The target is a phasin domain-containing protein from Sphingomonadaceae, and the sequence used here may represent a single domain of it. Its binding site is a largely helical surface, rich in aliphatic and aromatic side chains, with a few polar and charged residues among them.

Target sequence: MTMALTPDQLLAQRAELDKQIAVSNLPGLKAFKAALASGKVATLADDLAALLPQLASDNTMGTPFQQATALISVVRGVTDMFDREVERVQALADAQTGPAAE

Starting minibinder, 93 residues: SDKELLEAEKKNLDEAKKLFKVVKEKFDKASEKKKKKNKKAVDIIEKNLKRLEKKFKARPKNLTFSQRISVIVSIIELQLIKAVLPILSPILS

Here is the predicted structure of the unmutated complex.
Amino acid sequence: MTMALTPDQLLAQRAELDKQIAVSNLPGLKAFKAALASGKVATLADDLAALLPQLASDNTMGTPFQQATALISVVRGVTDMFDREVERVQALADAQTGPAAE
Amino acid sequence: SDKELLEAEKKNLDEAKKLFKVVKEKFDKASEKKKKKNKKAVDIIEKNLKRLEKKFKARPKNLTFSQRISVIVSIIELQLIKAVLPILSPILS
């Protein structure tokens, strides 16, 4: 018998390493989510987005308006993305520490 | 480095405050109609700038990992404010 891994065993090993890397990032992800919540980034972005219709009616759709609109949209999307990623990685972490722990 | 990160936060804060000072001066001189229309926008920006300045002034010289992330988040918030101020300034003229 050889100690060589089969292709399926190599894929499983790769998948396990990918999970361990993701879980190792959890403290950083949580710190970033906490900082976004503490800094009120979503609230500020939502407040500024609610102002855009008024600013558009008082100003033409120029480059500064387009840039502000794009930035607000990107920031709102990023905050949602971090929330979802923390949930995903936390679920992976919980699965690693569940009742099946050896 | 922590020094470079804190210098970036300070630069963004100073730039946002400079732009806001111009907006605030125009707001204070604006007609009552323009003041009523734009008061909410000016108040939101002013409140958030004061909060972000307070956070900057409380920063230690050496940052934990969580504090480095907090600095980055404050820079993002300052960039949002800096993007809106040039739109508001001409409206108040």
């Amino acid at each position: 018998m050889t100690m060589a891994l089969t292709p399926d065993q190599l894929l499983a090993q790769r998948a396990e390493l990918d999970k361990q890397i993701a879980v190792s990032n959890l403290p950083g992800l949580k710190a970033f989510k906490a900082a976004l919540a503490s800094g009120k980034v979503a609230t500020l972005a939502d407040d500024l987005a609610a102002l855009l219709p008024q600013l558009a009616s008082d100003n033409t759709m120029g480059t500064p308006f387009q840039q502000a609109t794009a930035l607000i949209s990107v920031v709102r999307g990023v905050t949602d993305m971090f929330d979802r990623e923390v949930e995903r990685v936390q679920a992976l972490a919980d699965a690693q520490t569940g009742p099946a722990a050896e | 480095s922590d020094k470079e990160l804190l210098e970036a936060e300070k630069k963004n804060l100073d730039e946002a405050k400079k732009l806001f000072k111009v907006v605030k001066e125009k707001f204070d001189k604006a007609s009552e109609k323009k003041k009523k229309k734009n008061k909410k926008a000016v108040d939101i920006i002013e409140k958030n700038l004061k909060r972000l300045e307070k956070k900057f002034k409380a920063r230690p010289k050496n940052l934990t990992f969580s504090q480095r992330i907090s600095v980055i988040v404050s820079i993002i918030e300052l960039q949002l404010i800096k993007a809106v101020l040039p739109i508001l300034s001409p409206i108040l003229s």

All structures and binding effects described here are model predictions, and experiments might show something different.

In the starting design, binder helix 3 lays Ile69, Val73, Ile76, Leu80, Val84, Ile87 and Ile91 along a hydrophobic surface that includes target Phe32, Leu44, Leu48 and Leu55. Helix 2 adds more polar contacts, among them a salt bridge from binder Lys37 to target Asp58. Every change below is made in the binder, and each design is built on and compared with the best so far, called the working design.

## Design 1: Lys18

Changing Lys18 to Glu in helix 1 leaves predicted binding about the same. Neither side chain makes a lasting contact with the target, which probably explains why even a charge reversal matters little. Lys18 stays.

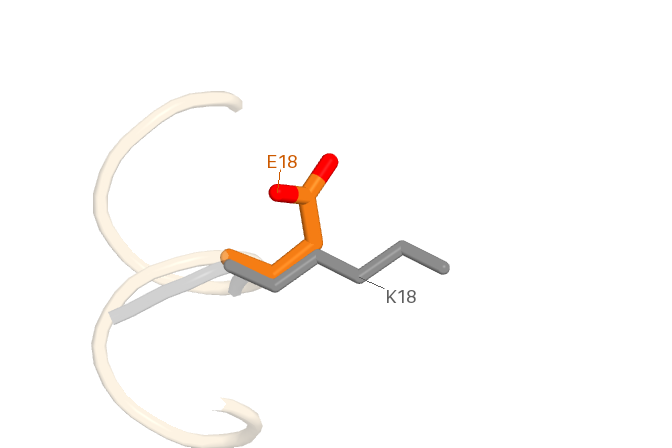
Lys18 to Glu, with the old side chain gray and the new one orange; target residues, blue in close-ups, are too distant to appear here. In every panel, a dashed line is a polar contact in that particular model; a bond that most other predictions lack is treated as absent in the text.

## Design 2: Ser74

Ser74 to Ala, in helix 3, has no appreciable effect on predicted binding. Although this helix carries much of the interface, neither residue steadily engages the target, so the hydroxyl appears dispensable. The change is not adopted.

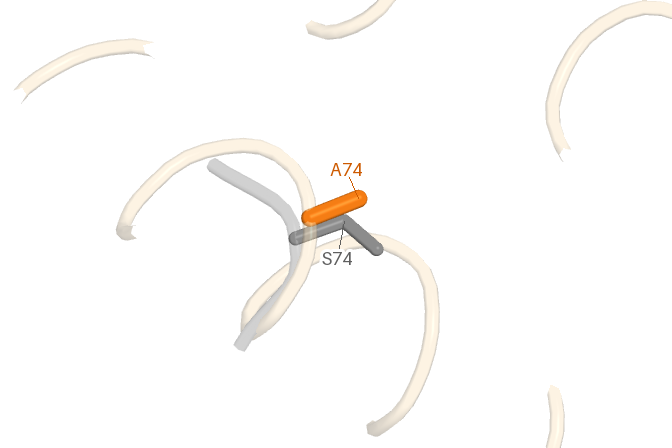
Ser74 to Ala, with no target residue near enough to draw.

## Design 3: Leu80

Leu80 to Ile, midway along helix 3, is predicted to impair binding. Leucine nestles among target Leu44, Ala45, Leu71, Ile72 and Val75, whereas the isoleucine design cannot be placed reliably on the target. Branching closer to the backbone may fit this pocket poorly, though no new contacts are available to confirm it. Leu80 is retained.

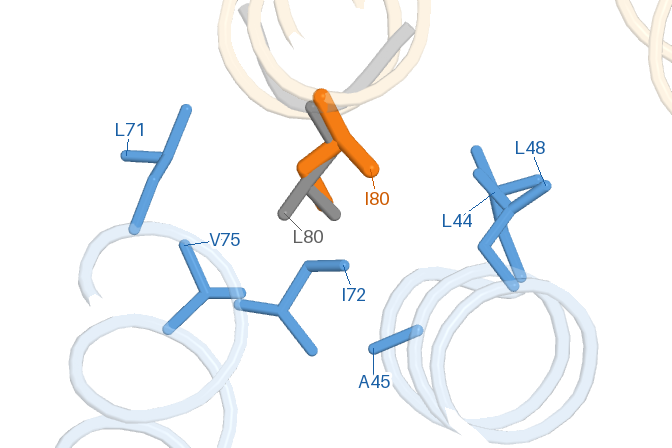
Leu80 to Ile amid target Leu44, Ala45, Leu48, Leu71, Ile72 and Val75.

## Design 4: Ser70

Ser70 to Glu, early in helix 3, is predicted to improve binding. Both residues only graze target Ala35, so the contacts do not explain the gain. Glutamate may stabilize the helix, since it favors helical structure more than serine does and negative charge suits a helix's N-terminal end. Glu70 enters the working design.

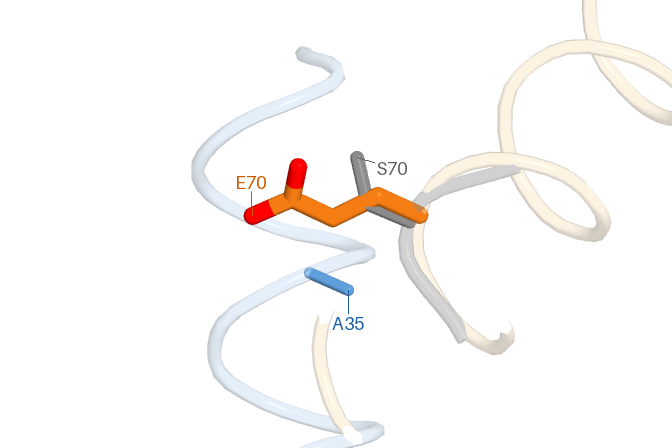
Ser70 to Glu beside target Ala35.

## Design 5: Phe65, Ile76, Ala83 and Ile91

Phe65 to Tyr in the loop before helix 3, together with Ile76 to Pro, Ala83 to Met and Ile91 to Val within it, is predicted to impair binding. Tyr65 still rests on target Gly28, and Met83 reaches beyond target Ala68 to Gln67 and Leu71. However, Pro76 largely loses the packing on target Val75, Val91 only brushes target Leu55 and Asp58, and binder Asn38 loses its hydrogen bond to target Gln54. A mid-helix proline is a plausible cause, but its effect is not isolated. None is kept.

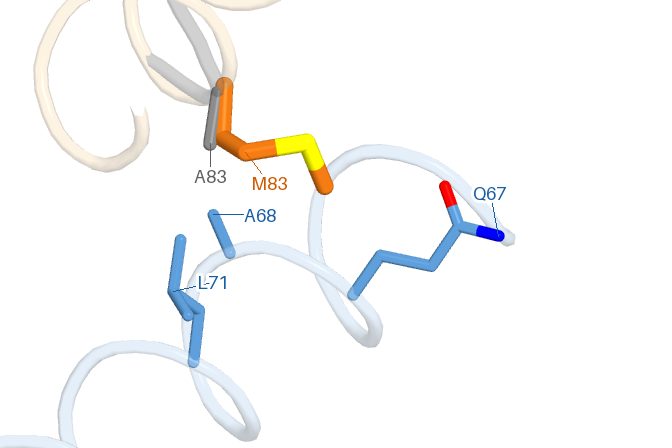
Ala83 to Met with target Gln67, Ala68 and Leu71.

## Design 6: Pro86

Predicted binding is essentially unchanged by Pro86 to Ile in helix 3. Isoleucine settles against target Pro64, where proline had no stable contact, but this added hydrophobic contact seems to be worth little alone. The working design keeps Pro86.

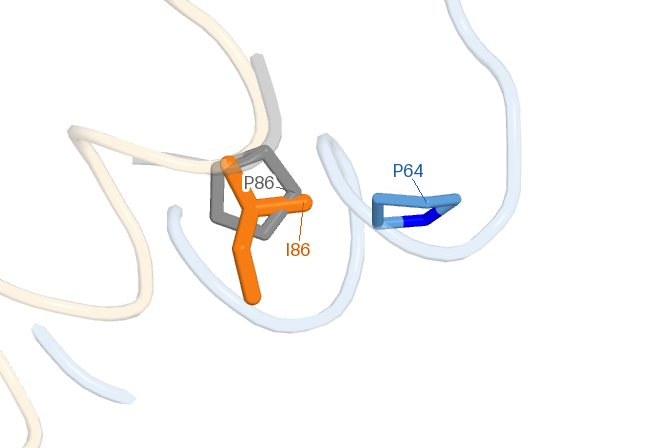
Pro86 to Ile next to target Pro64.

## Design 7: Lys37, Ile44, Asn48 and Ile69

Combining Lys37 to Arg, Ile44 to Val and Asn48 to Asp in helix 2 with Ile69 to Val in helix 3 is predicted to impair binding severely. On the target, the original lysine engages Gln54 and Asp58, the asparagine meets Leu44, and the isoleucines cover Asp47 and the patch around Phe32. The new complex is too uncertain to interpret. Smaller hydrophobic side chains and a negative charge near target Asp47 could both contribute. All four changes are dropped.

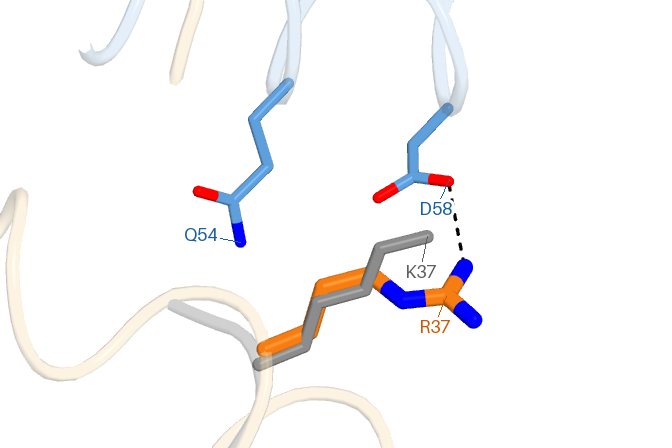
Lys37 to Arg with target Gln54 and Asp58.

## Design 8: Ile87

Late in helix 3, Ile87 to Gln is predicted to impair binding. Isoleucine contacts target Leu55, Thr60, Pro64 and Phe65, and glutamine keeps only the last. A polar amide probably suits this mostly nonpolar pocket poorly, and new contacts from binder Phe65 to target Ala31 and binder Leu88 to target Leu55 do not compensate. Ile87 remains.

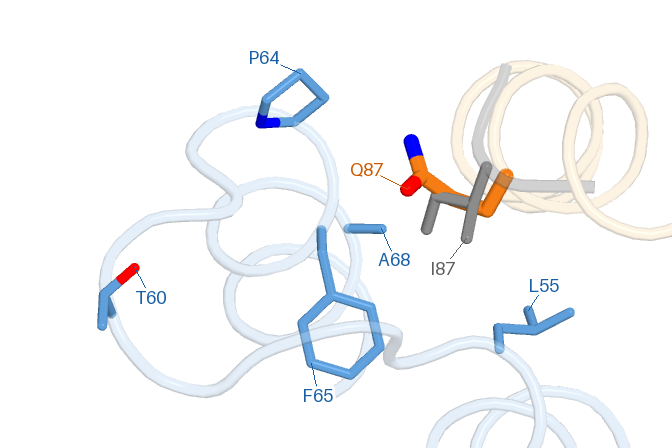
Ile87 to Gln among target Leu55, Thr60, Pro64, Phe65 and Ala68.

## Design 9: Lys55

The change of Lys55 to Leu in helix 2 is predicted to impair binding. Lysine's faint contact with target Ser38 and Gly39 disappears, as does the distant hydrogen bond between binder Asn38 and target Gln54. Helix 2 may shift slightly, since the local contacts alone explain little. Lysine is kept.

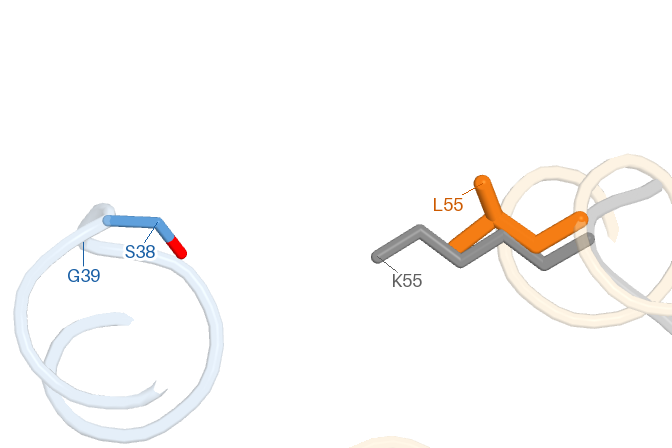
Lys55 to Leu near target Ser38 and Gly39.

## Design 10: Ile69

Near the start of helix 3, Ile69 to Pro is predicted to improve binding. Proline gives up target Ala35 but holds Ala31 and Phe32, while binder Phe65 gains target Pro27 and binder Ile72 gains target Phe32. Proline is more easily accommodated around a helix's first turn than in its middle, and here it may seat its neighbors more closely. Pro69 is carried forward.

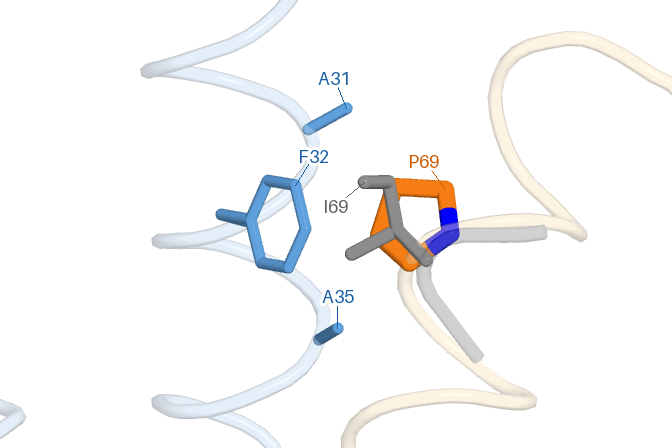
Ile69 to Pro with target Ala31, Phe32 and Ala35.

## Design 11: Val84

Val84 to Ala, in helix 3, is predicted to impair binding. Both residues touch target Leu48, but alanine has two fewer carbons and probably fills the hydrophobic space less completely. Valine stays in place.

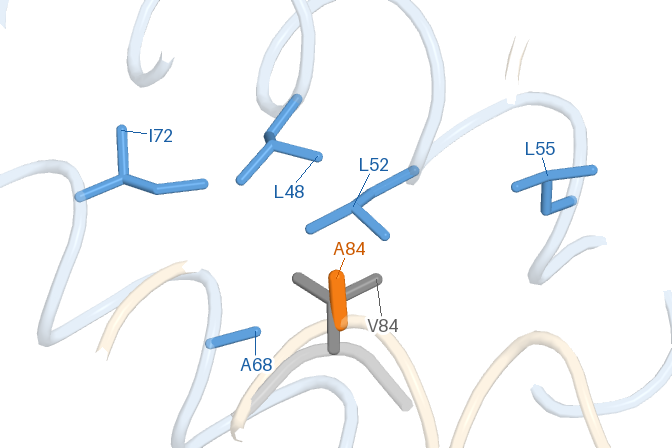
Val84 to Ala with target Leu48, Leu52, Leu55, Ala68 and Ile72.

## Design 12: Ser66

At the beginning of helix 3, Ser66 to Ala makes little difference to predicted binding. This is consistent with neither residue holding a contact with the target. The working design is unaltered.

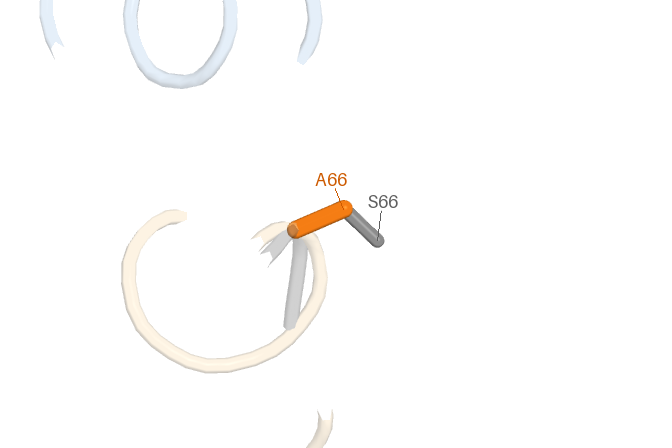
Ser66 to Ala, with no target residue within drawing distance.

## Design 13: Pro90

With Pro90 to Ile, near the end of helix 3, predicted binding stays level. Neither side chain rests consistently on the target, so the added hydrophobic surface apparently goes unused. The change is set aside.

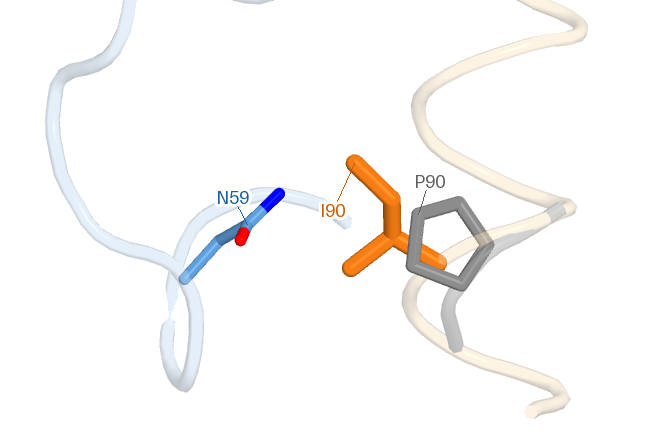
Pro90 to Ile with target Asn59.

## Design 14: Asn48, Phe65, Pro69 and Val84

Together, Asn48 to Ser in helix 2, Phe65 to Pro in the loop, and Pro69 to Ile and Val84 to Met in helix 3 are predicted to impair binding greatly. Ser48 scarcely reaches target Leu44, Pro65 loses target Pro27 and Gly28, and Ile69 keeps target Phe32 but not Ala31. Binder Ile72 and Ile81 also part from target Phe32 and Leu44, respectively. Met84 adds target Leu52 and binder Lys40 meets target Leu51, but the widespread loss of packing probably dominates. No single change can be blamed, and none is kept.

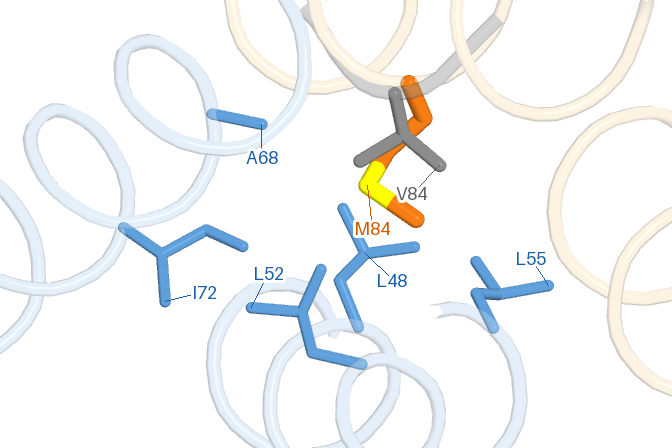
Val84 to Met with target Leu48, Leu52, Leu55, Ala68 and Ile72.

## Design 15: Lys47

Lys47 to Ala, in helix 2, is predicted to be neutral for binding. The position has no persistent partner on the target in either form, suggesting that its charge contributes little. The working design stands.

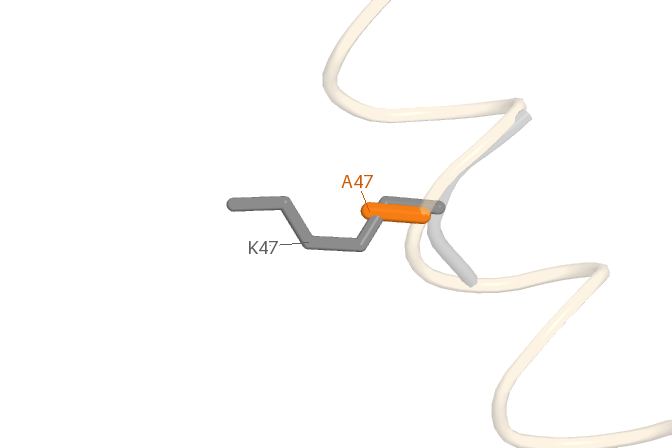
Lys47 to Ala, with no target residue close enough to show.

## Design 16: Ile44, Lys47, Ser66 and Pro86

Ile44 to Asn and Lys47 to Ala in helix 2, with Ser66 to Ala and Pro86 to Ile in helix 3, are predicted to improve binding. Asn44 only skims target Asp47, against which isoleucine packed, while Ile86 firms up a marginal contact with target Pro64. Binder Ile76 and Leu80 gain target Val41, and binder Glu77 forms a hydrogen bond to the backbone of target Lys40. Meanwhile, binder Lys37 loses its hydrogen bond to target Gln54 and salt bridge to target Asp58, and binder Ala41 leaves target Leu51.

The binder appears to trade helix 2 contacts for a closer fit of helix 3. Three of these changes were neutral singly, which points to Asn44 or a joint effect, but Asn44 is not tested alone. All four join the working design.

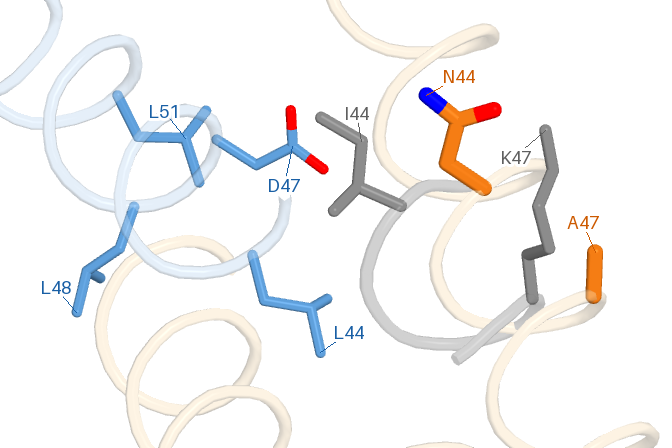
Ile44 to Asn and Lys47 to Ala with target Leu44, Asp47, Leu48 and Leu51.

## Design 17: Ala41

Predicted binding hardly moves with Ala41 to Thr in helix 2. Threonine just reaches target Leu51, which alanine no longer contacts, but so light a touch seems to add little. Ala41 is retained.

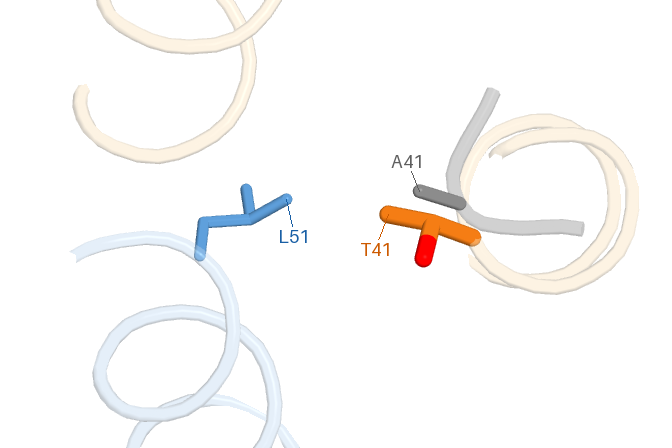
Ala41 to Thr beside target Leu51.

## Design 18: Ile81

Ile81 to Met, in helix 3, leaves predicted binding much as it was. Either hydrophobic side chain can lie against target Leu44, and binder Lys37 loses its packing on target Gln54 without evident net cost. The working design keeps isoleucine.

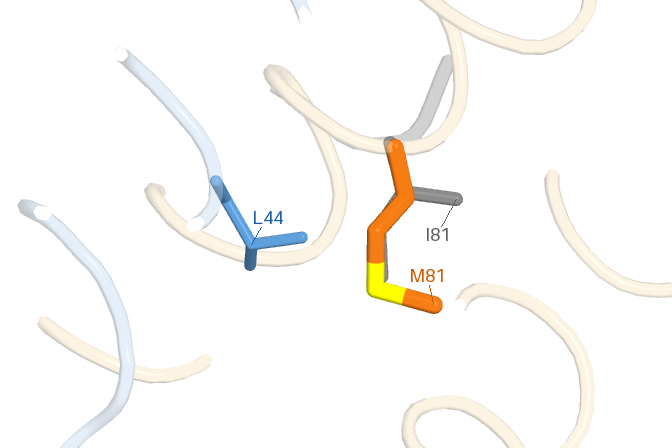
Ile81 to Met beside target Leu44.

## Design 19: Lys37, Asn44, Pro69 and Glu70

The combination of Lys37 to Arg and Asn44 to Arg in helix 2 with Pro69 to Ile and Glu70 to Asp in helix 3 is predicted to impair binding. Arg37 stays on target Gln54, Arg44 forms a salt bridge with target Asp47, and Ile69 retains target Ala31 and Phe32. However, Asp70 loses the slight contact with target Ala35, binder Phe65 leaves target Pro27 and Ala31, and binder Val73 leaves target Leu36. Looser packing around the start of helix 3 may outweigh the salt bridge, although the individual effects cannot be separated. The changes are discarded.

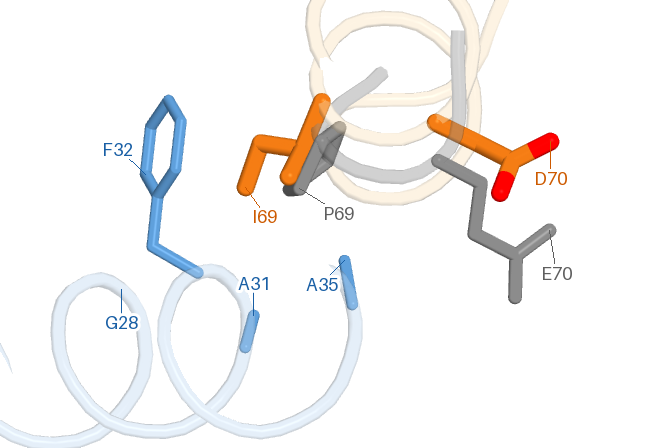
Pro69 to Ile and Glu70 to Asp with target Gly28, Ala31, Phe32 and Ala35.

## What the predictions favor

Design 16 is the best overall, with a confidently modelled interface and far better predicted binding than the starting design. It carries Ile44 to Asn, Lys47 to Ala, Ser66 to Ala, Ile69 to Pro, Ser70 to Glu and Pro86 to Ile.

Final sequence: SDKELLEAEKKNLDEAKKLFKVVKEKFDKASEKKKKKNKKAVDNIEANLKRLEKKFKARPKNLTFAQRPEVIVSIIELQLIKAVLIILSPILS

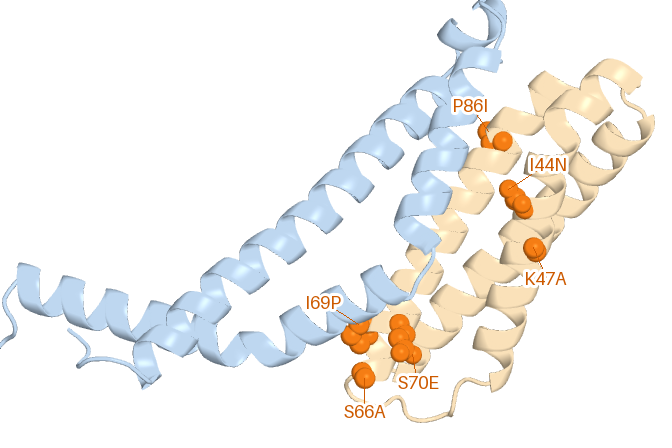
The whole final complex, with the target pale blue, the binder pale orange and side chains that differ from the start as orange spheres.

The predictions favor a long, closely fitted hydrophobic face on binder helix 3. Single changes support leucine over isoleucine at position 80, against target Val41, Leu44, Ala45, Leu71 and Val75; valine over alanine at 84, against target Leu48 and Leu51; and isoleucine over glutamine at 87, against target Leu52, Leu55, Pro64 and Ala68. Around the start of this helix, binder Phe65, Pro69, Ile72 and Val73 cover the target from Pro27 to Leu36, with proline at 69 and glutamate at 70 each favored individually. Binder Glu77 supplies a hydrogen bond to the backbone of target Lys40.

Helix 2 contacts appear more negotiable, although lysine is preferred to leucine at binder position 55, and single changes at positions with no target contact achieve little. The predictions disfavor reshaping, shrinking or adding polarity to the central hydrophobic side chains. On the less direct evidence of combined changes, they also disfavor proline at binder position 76 and loosening the packing around binder Phe65.